The target is subunit IIA of a PTS sugar transporter from Gammaproteobacteria, or possibly one domain of it. Such subunits relay a phosphoryl group during bacterial sugar uptake.

Target sequence: MQVESQELRVFYSTSLPNKKKLFEKLSEILSEASGCSFEKVLDSLTSRERMGSTCIGDGVAIPHSKFNIEQPIGVIISLSEAIDCGNKEDKVSVIFGLLIPEEQCQEHLSLLSSIATNCRTGDWLSELKAHQSEQSLKDFIAQSDLDLEPFRYESSHS

Starting design, a 94-residue helical minibinder: NNLFTKKNKKKLMAILLPFLLKEHKKYKKEHKKNPSYTFEKWAEDVTDPGNMIAIRFVFKLTKGHKDIDAKEALQFIEDVMDRFKAAVQGLKGQ

Here is the predicted structure of the unmutated complex.
Amino acid sequence: MQVESQELRVFYSTSLPNKKKLFEKLSEILSEASGCSFEKVLDSLTSRERMGSTCIGDGVAIPHSKFNIEQPIGVIISLSEAIDCGNKEDKVSVIFGLLIPEEQCQEHLSLLSSIATNCRTGDWLSELKAHQSEQSLKDFIAQSDLDLEPFRYESSHS
Amino acid sequence: NNLFTKKNKKKLMAILLPFLLKEHKKYKKEHKKNPSYTFEKWAEDVTDPGNMIAIRFVFKLTKGHKDIDAKEALQFIEDVMDRFKAAVQGLKGQ
């Protein structure tokens, strides 16, 4: 089975009021993309988050978990209203949800740092936050120089 | 391609050092609760690209600095951490 190039999904949401609903939405999207059980994805993401918050500052969180998959799968969600996601003083409105392959997971974990760096490229994060509809956000991401190679680690390297 | 000029390294150090000292205090609290969490393990976590400590440092270091990629930010953190480890070991030697 060929791995599709659509391993990064993009959503804008007006209806996610809290962390529980966010993780349910992440699990819906990621289980559909991976073909894996919703309950297993939700349990995995939730268990990882309980080990320590994935908020990184400036309204950004990177919920992630190791999973039995062959390539990384990701989702970007931009929220109309920031929510509390770990620390009551920290609110998040831009979420990068990730499933990371357990096989050679150390090689894939650098993806997390790469996301942090990509968020800082120019005014990208500020521009992302300005989009208030799913279509405009999808258009922005599609035109962005965001490198999808992290989701295809090892496939393009000679 | 070296994005870390001598001038930029000075600016980046001014950003990183306060956060490193704050994380070191958290390490000391964790070590008190769990002595098997050693200074060496904490130092590895600070430089591990999959660890949230390293990721938060990368995120802070790249704020306002175009074209710094994650590998170069991590290398800078590693260089700083090497000096920090040496300073801590030098204090023990006294």

The site on the target combines a helical stretch from Leu109 to Arg120 with a loop from Gly52 to Val60. Nearby lie Ile62, the strand residues His64 and Lys66, and the helical residues Arg48 and Met51. The binder faces this surface mainly with its second helix, assisted by the following loop and third helix.

None of these binders has been made or tested, so all structures and binding effects are predictions. Each trial is compared with the baseline, the best design up to that point.

## Trial 1: positions 55, 59 and 66

What Ile55Lys + Phe59Tyr + Lys66Arg does to predicted binding is weaken it severely. In the baseline, the binder's Ile55 rests against the target's Ile62 and Leu112, its Phe59 sits between the target's loop and helix, and its Lys66 only grazes the target's Gly122. The variant has no reliable placement, so its new contacts are unknown. Adding charge and polarity at two hydrophobic contacts is a plausible cause, but the three replacements cannot be separated here.

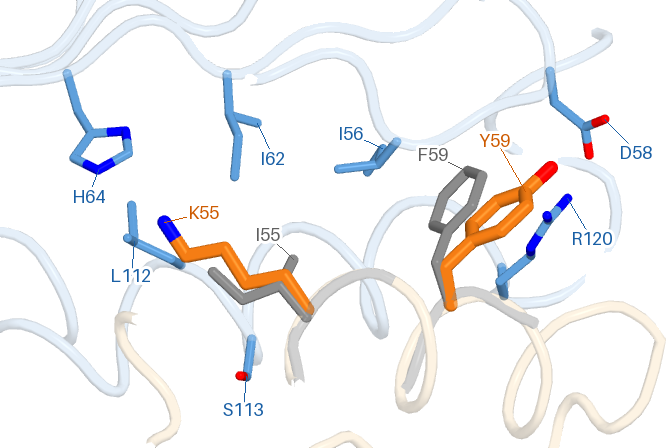
Phe59Tyr and Ile55Lys overlaid on the baseline pose near the target's Ile56, Ile62, Leu112 and Arg120, with old side chains gray, new ones orange and target residues blue. These views use one predicted model apiece and draw its polar contacts as dashes; the discussion ignores those that don't recur across predictions.

## Trial 2: position 59

For the Phe59Tyr variant, we'd expect binding to be weaker than the baseline's. Phe59, on the second helix, touches the target's Ile56, Gly57, Asp58, Val60, Ala116, Cys119 and Arg120, and its backbone hydrogen-bonds to Arg120. With tyrosine, the binder no longer docks convincingly. The only addition is a hydroxyl, which suggests that the pocket lacks either the room or a hydrogen-bonding partner for it.

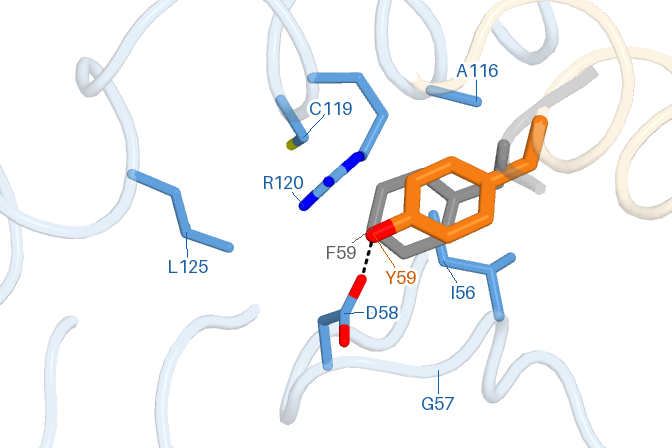
Phe59Tyr among the target's Ile56, Asp58, Ala116, Cys119 and Arg120.

## Trial 3: position 70

When Ala70Ser is modeled, the complex with the target is greatly destabilized. Ala70, on the third helix, lies against the target's Ser113, whereas the serine variant finds no dependable pose. A hydroxyl may be hard to accommodate where two helices meet closely, and serine also favors helix formation less than alanine does.

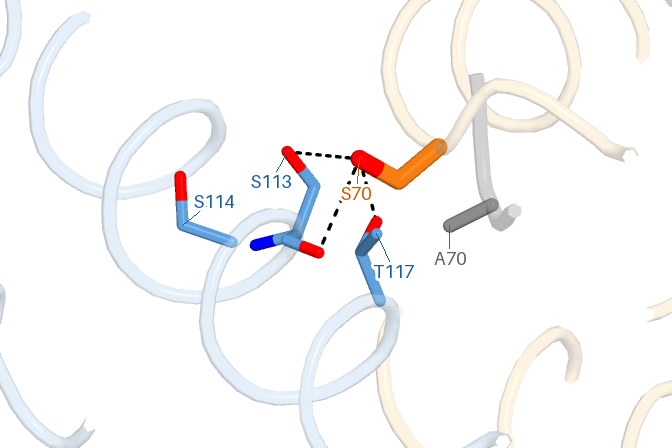
Ala70Ser beside the target's Ser113, Ser114 and Thr117.

## Trial 4: positions 49, 55 and 56

If the binder is given Pro49Phe + Ile55Arg + Arg56Leu, it is predicted to bind the target far worse. In the baseline's second helix, Pro49 touches the target's Ser110 and Ile55 meets its Ile62 and Leu112. The binder's Arg56 leans on the target's Ile56 and hydrogen-bonds to the backbone of Ser53 and Cys55.

The variant's placement is uncertain. A leucine side chain cannot make those hydrogen bonds, and arginine at 55 brings charge to a nonpolar patch. Either could matter, as could the bulky ring at 49.

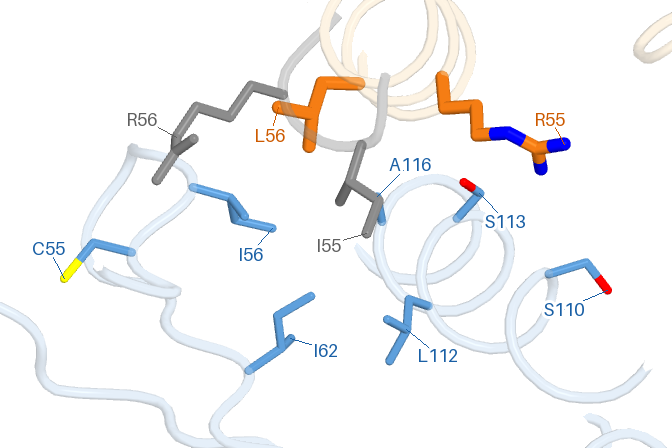
Arg56Leu and Ile55Arg overlaid on the baseline pose near the target's Cys55, Ile56, Ile62 and Leu112.

## Trial 5: position 42

If Trp42Phe is made, modeled binding is poorer. Trp42, on the second helix, has no persistent contact with the target, yet the variant cannot be placed with confidence. Interface contacts do not explain this, though the larger ring may support the binder's own fold.

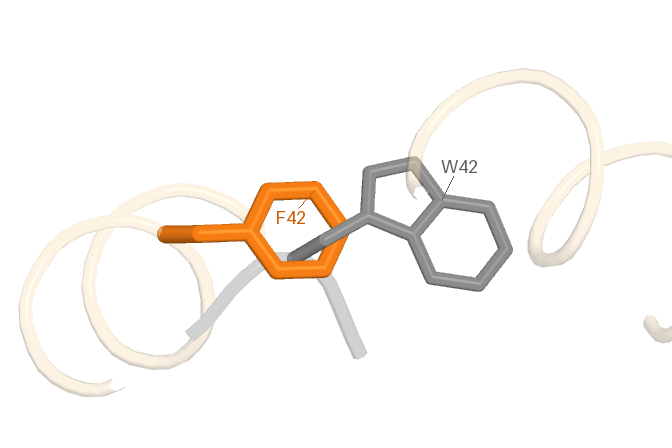
Trp42Phe, with no target residue close enough to be drawn.

## Trial 6: position 55

What Ile55Val does to computed binding is leave it about as is. Valine, one carbon shorter, gives up isoleucine's packing with the target's Ile62 and Leu112 and only brushes Ile56, Ser113 and Ala116. Elsewhere, the binder's Asp48 gains a salt bridge to the target's Lys66, and the backbone of its Gly50 gains hydrogen bonds to the target's Arg48 and His64. These gains may offset the looser fit. The baseline keeps isoleucine.

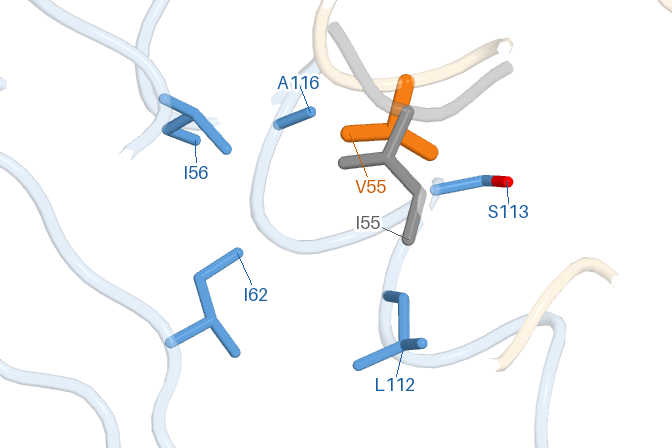
Ile55Val near the target's Ile56, Ile62, Leu112, Ser113 and Ala116.

## Trial 7: position 41

For the Lys41Leu variant, we'd expect binding to be much stronger than the baseline's. Neither side chain at this second-helix position makes lasting contact with the target. The pose shifts, however, and the binder's Ile55 gains contact with the target's Ser113. The effect appears indirect: leucine may steady the helix or change how it packs within the binder. This variant becomes the baseline.

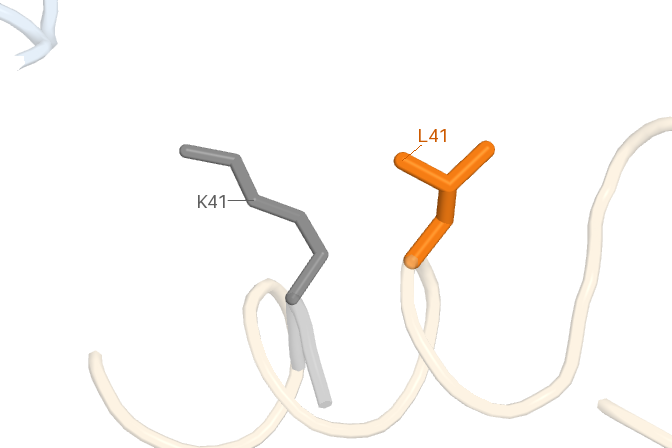
Lys41Leu, with the old binder overlaid on the new pose and no target residue close enough to be drawn.

## Trial 8: positions 48, 62 and 77

When Asp48Glu + Thr62Gln + Ile77Asp is modeled, the complex is strongly destabilized. In the baseline, the binder's Asp48 forms a salt bridge with the target's Arg48 and a hydrogen bond with His64. The binder's Thr62 rests on the target's Arg120, and Ile77, on the third helix, covers the target's Leu109.

No trustworthy pose emerges for the variant. Aspartate is a poor partner for leucine, and the longer side chains at 48 and 62 may overreach their partners, but no single replacement can be blamed.

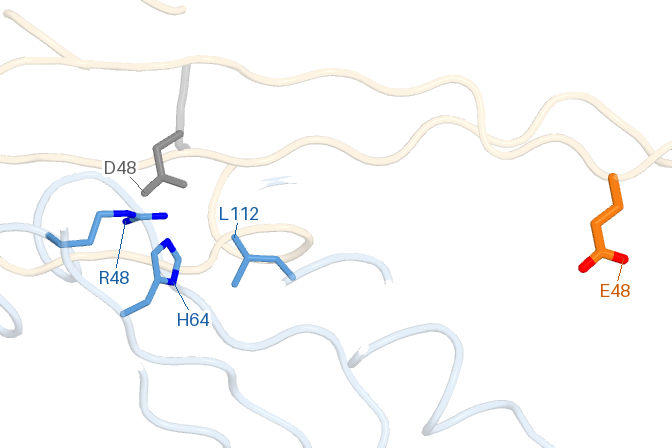
Asp48Glu overlaid on the baseline pose near the target's Arg48, His64 and Leu112.

## Trial 9: positions 55, 59 and 65

If the binder is given Ile55Met + Phe59Lys + His65Met, it is expected to bind much worse. Methionine at 55 still reaches the target's Leu112 and Ser113, trading Leu109 for Ala116. Lysine at 59 retains only Gly57 from phenylalanine's broad set of partners and loses the backbone hydrogen bond to Arg120. In the binder's loop, Met65 loses histidine's faint touch on Arg120.

The binder's Met52, Arg56 and Thr62 also lose packing with the target's His64, Ile56 and Arg120, respectively. The vacated pocket at 59 looks the likeliest cause, although this trial does not isolate it.

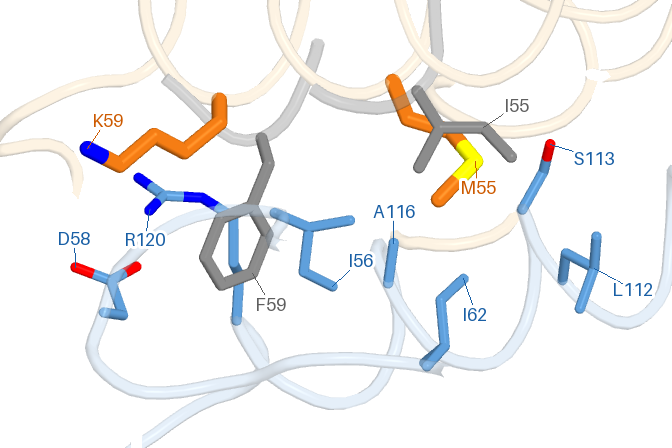
Phe59Lys and Ile55Met near the target's Ile56, Asp58, Leu112, Ala116 and Arg120.

## Trial 10: position 59

If Phe59Leu is made, predicted binding is far poorer. Leucine keeps the backbone hydrogen bond to the target's Arg120 and contact with Ile56 and Ala116, but no longer packs with Gly57, Asp58, Cys119 or Arg120. Hydrophobic character alone seems insufficient. Together with the tyrosine result, this points to a pocket that suits a flat, unsubstituted ring.

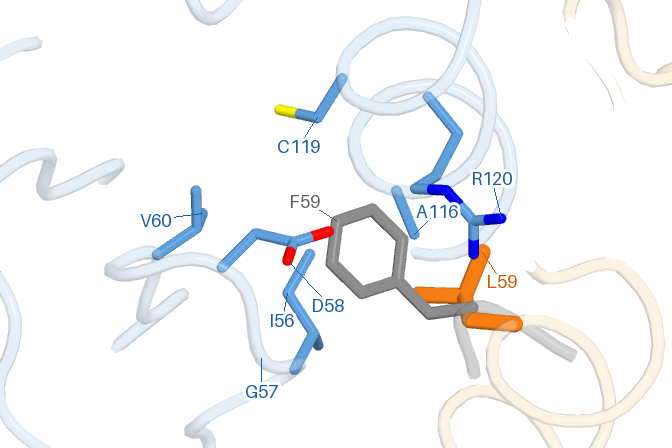
Phe59Leu among the target's Ile56, Gly57, Asp58, Ala116, Cys119 and Arg120.

## Trial 11: position 21

What Leu21Lys does to modeled binding is weaken it sharply. Leu21 sits on the first helix without any regular target contact, and the lysine variant has no credible docking. The contacts offer no explanation, but a charge here might disturb packing between the binder's helices.

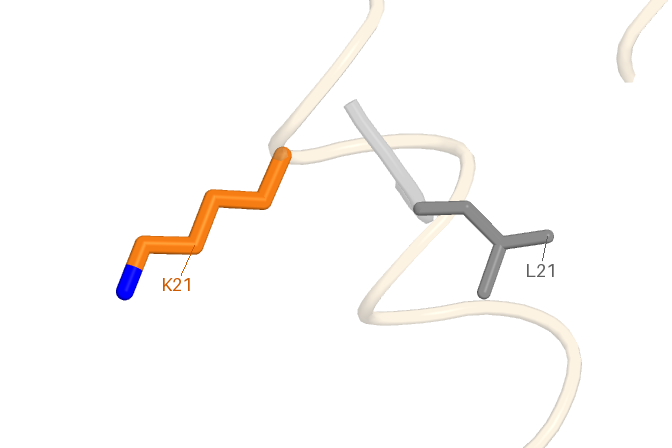
Leu21Lys overlaid on the baseline pose, with no target residue close enough to be drawn.

## Trial 12: position 73

For the Ala73Ser variant, we'd expect binding to be far weaker than the baseline's. Ala73, on the third helix, only skims the target's Thr117, and with serine the pose becomes unreliable. So light a contact hardly accounts for the loss. As at position 70, the cause may be close packing or helix stability.

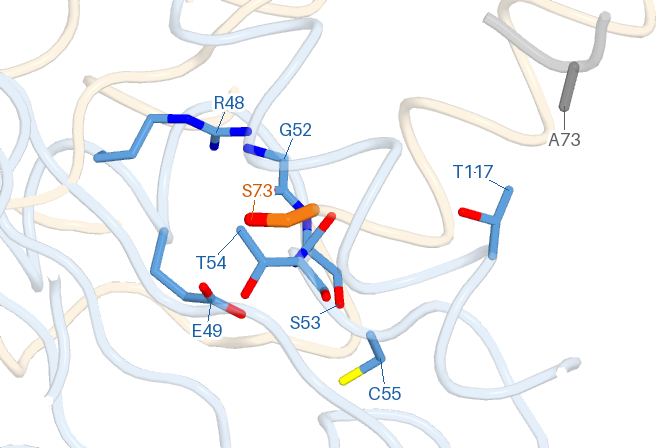
Ala73Ser overlaid on the baseline pose, with target residues including Ser53, Thr54, Cys55 and Thr117.

## Trial 13: position 49

When Pro49Glu is modeled, the complex is essentially unaffected. In the current pose, proline lies against the target's Met51. Glutamate instead forms a salt bridge with the target's Arg48 and touches Gly52, while the binder's Asp45 picks up Met51. The new ion pair may only repay the cost of shedding water from its charges. The baseline stays as it is.

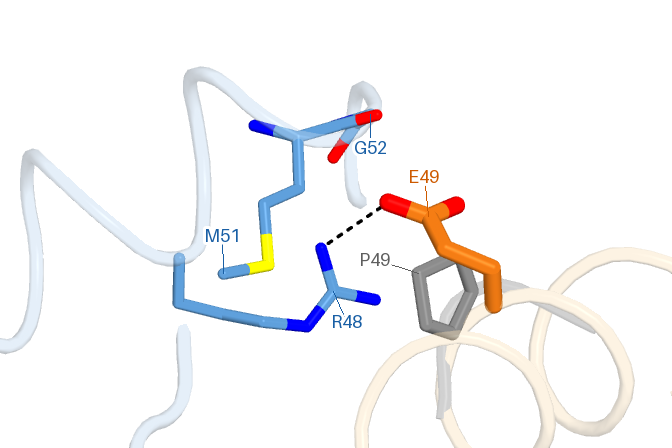
Pro49Glu near the target's Arg48, Met51 and Gly52.

## Trial 14: positions 43, 49 and 52

If the binder is given Ala43Leu + Pro49Leu + Met52Val, it is predicted to bind better. All three lie on the second helix. Position 43 stays clear of the target, and Leu49 keeps proline's contact with the target's Met51. Val52 exchanges methionine's packing with the target's Thr54 and His64 for glancing contacts with those two, Arg48, Ser53 and Ile56.

The binder's Asp45 gains the target's Met51 and its Ile55 gains Ile62, while its Thr62 loses Arg120. A smaller residue at 52 may let the helix settle closer, and leucine suits a hydrophobic partner such as methionine, but credit belongs to the set. All three replacements enter the baseline.

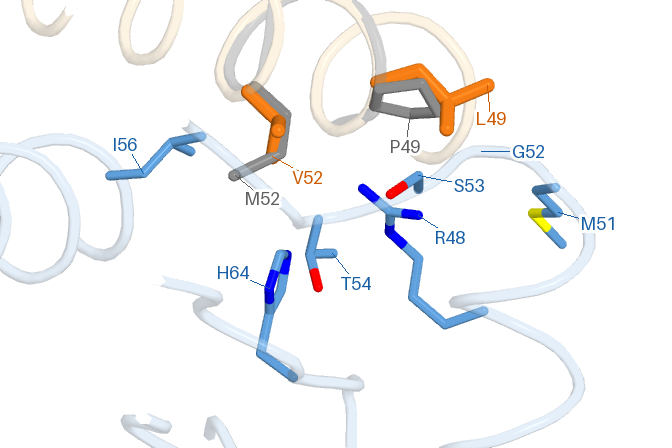
Met52Val and Pro49Leu near the target's Arg48, Met51, Thr54, Ile56 and His64.

## Trial 15: position 55

If Ile55Thr is made, computed binding is comparable. Isoleucine now touches the target's Ile56, Ile62, Leu109, Leu112 and Ser113, whereas threonine keeps only Leu112. The binder's Ala70 also loses the target's Thr117. The contacts do not explain why this costs so little, but as with valine, a smaller beta-branched side chain seems tolerated. Isoleucine is retained.

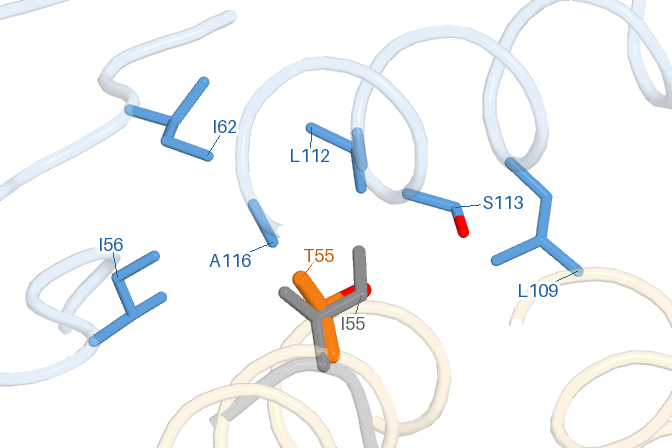
Ile55Thr near the target's Ile56, Ile62, Leu109, Leu112 and Ser113.

## The resulting design

The best design comes from trial 14 and carries Lys41Leu + Ala43Leu + Pro49Leu + Met52Val. Its interface is modeled with confidence, and its predicted binding is far stronger than the starting design's.

Final sequence: NNLFTKKNKKKLMAILLPFLLKEHKKYKKEHKKNPSYTFELWLEDVTDLGNVIAIRFVFKLTKGHKDIDAKEALQFIEDVMDRFKAAVQGLKGQ

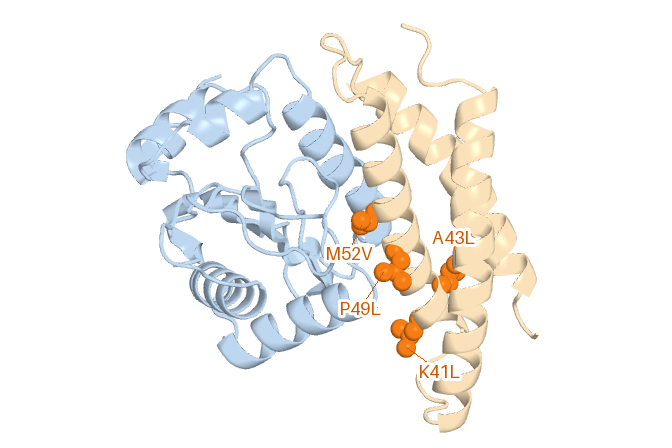
The whole final complex, with the target pale blue, the binder pale orange and the side chains that differ from the start as orange spheres.

## What this target wants

The predictions favor phenylalanine at binder position 59, between the target's Ile56 loop and Arg120 helix. Beside it, Ile55 covers the hydrophobic patch around the target's Ile62 and Leu112, with valine and threonine tolerated. The binder's Leu49 meets the target's Met51, though glutamate also matches proline there. On the third helix, alanine is preferred to serine at 70 and 73, while Leu74 and Ile77 cover the target's Leu109.

Polar contacts surround this center, none tested in isolation. The binder's Arg56 hydrogen-bonds to the target's loop backbone, and its Asp48 engages the target's Arg48 and His64. The binder's Glu44, Lys63 and Lys66 form salt bridges with the target's Lys66, Asp58 and Asp123, respectively.

Away from the interface, the predictions favor leucine at binder positions 21 and 41 and tryptophan at 42. They argue against tyrosine or leucine at 59 and, less certainly because other replacements came along, against charged side chains at 55, 59 and 77.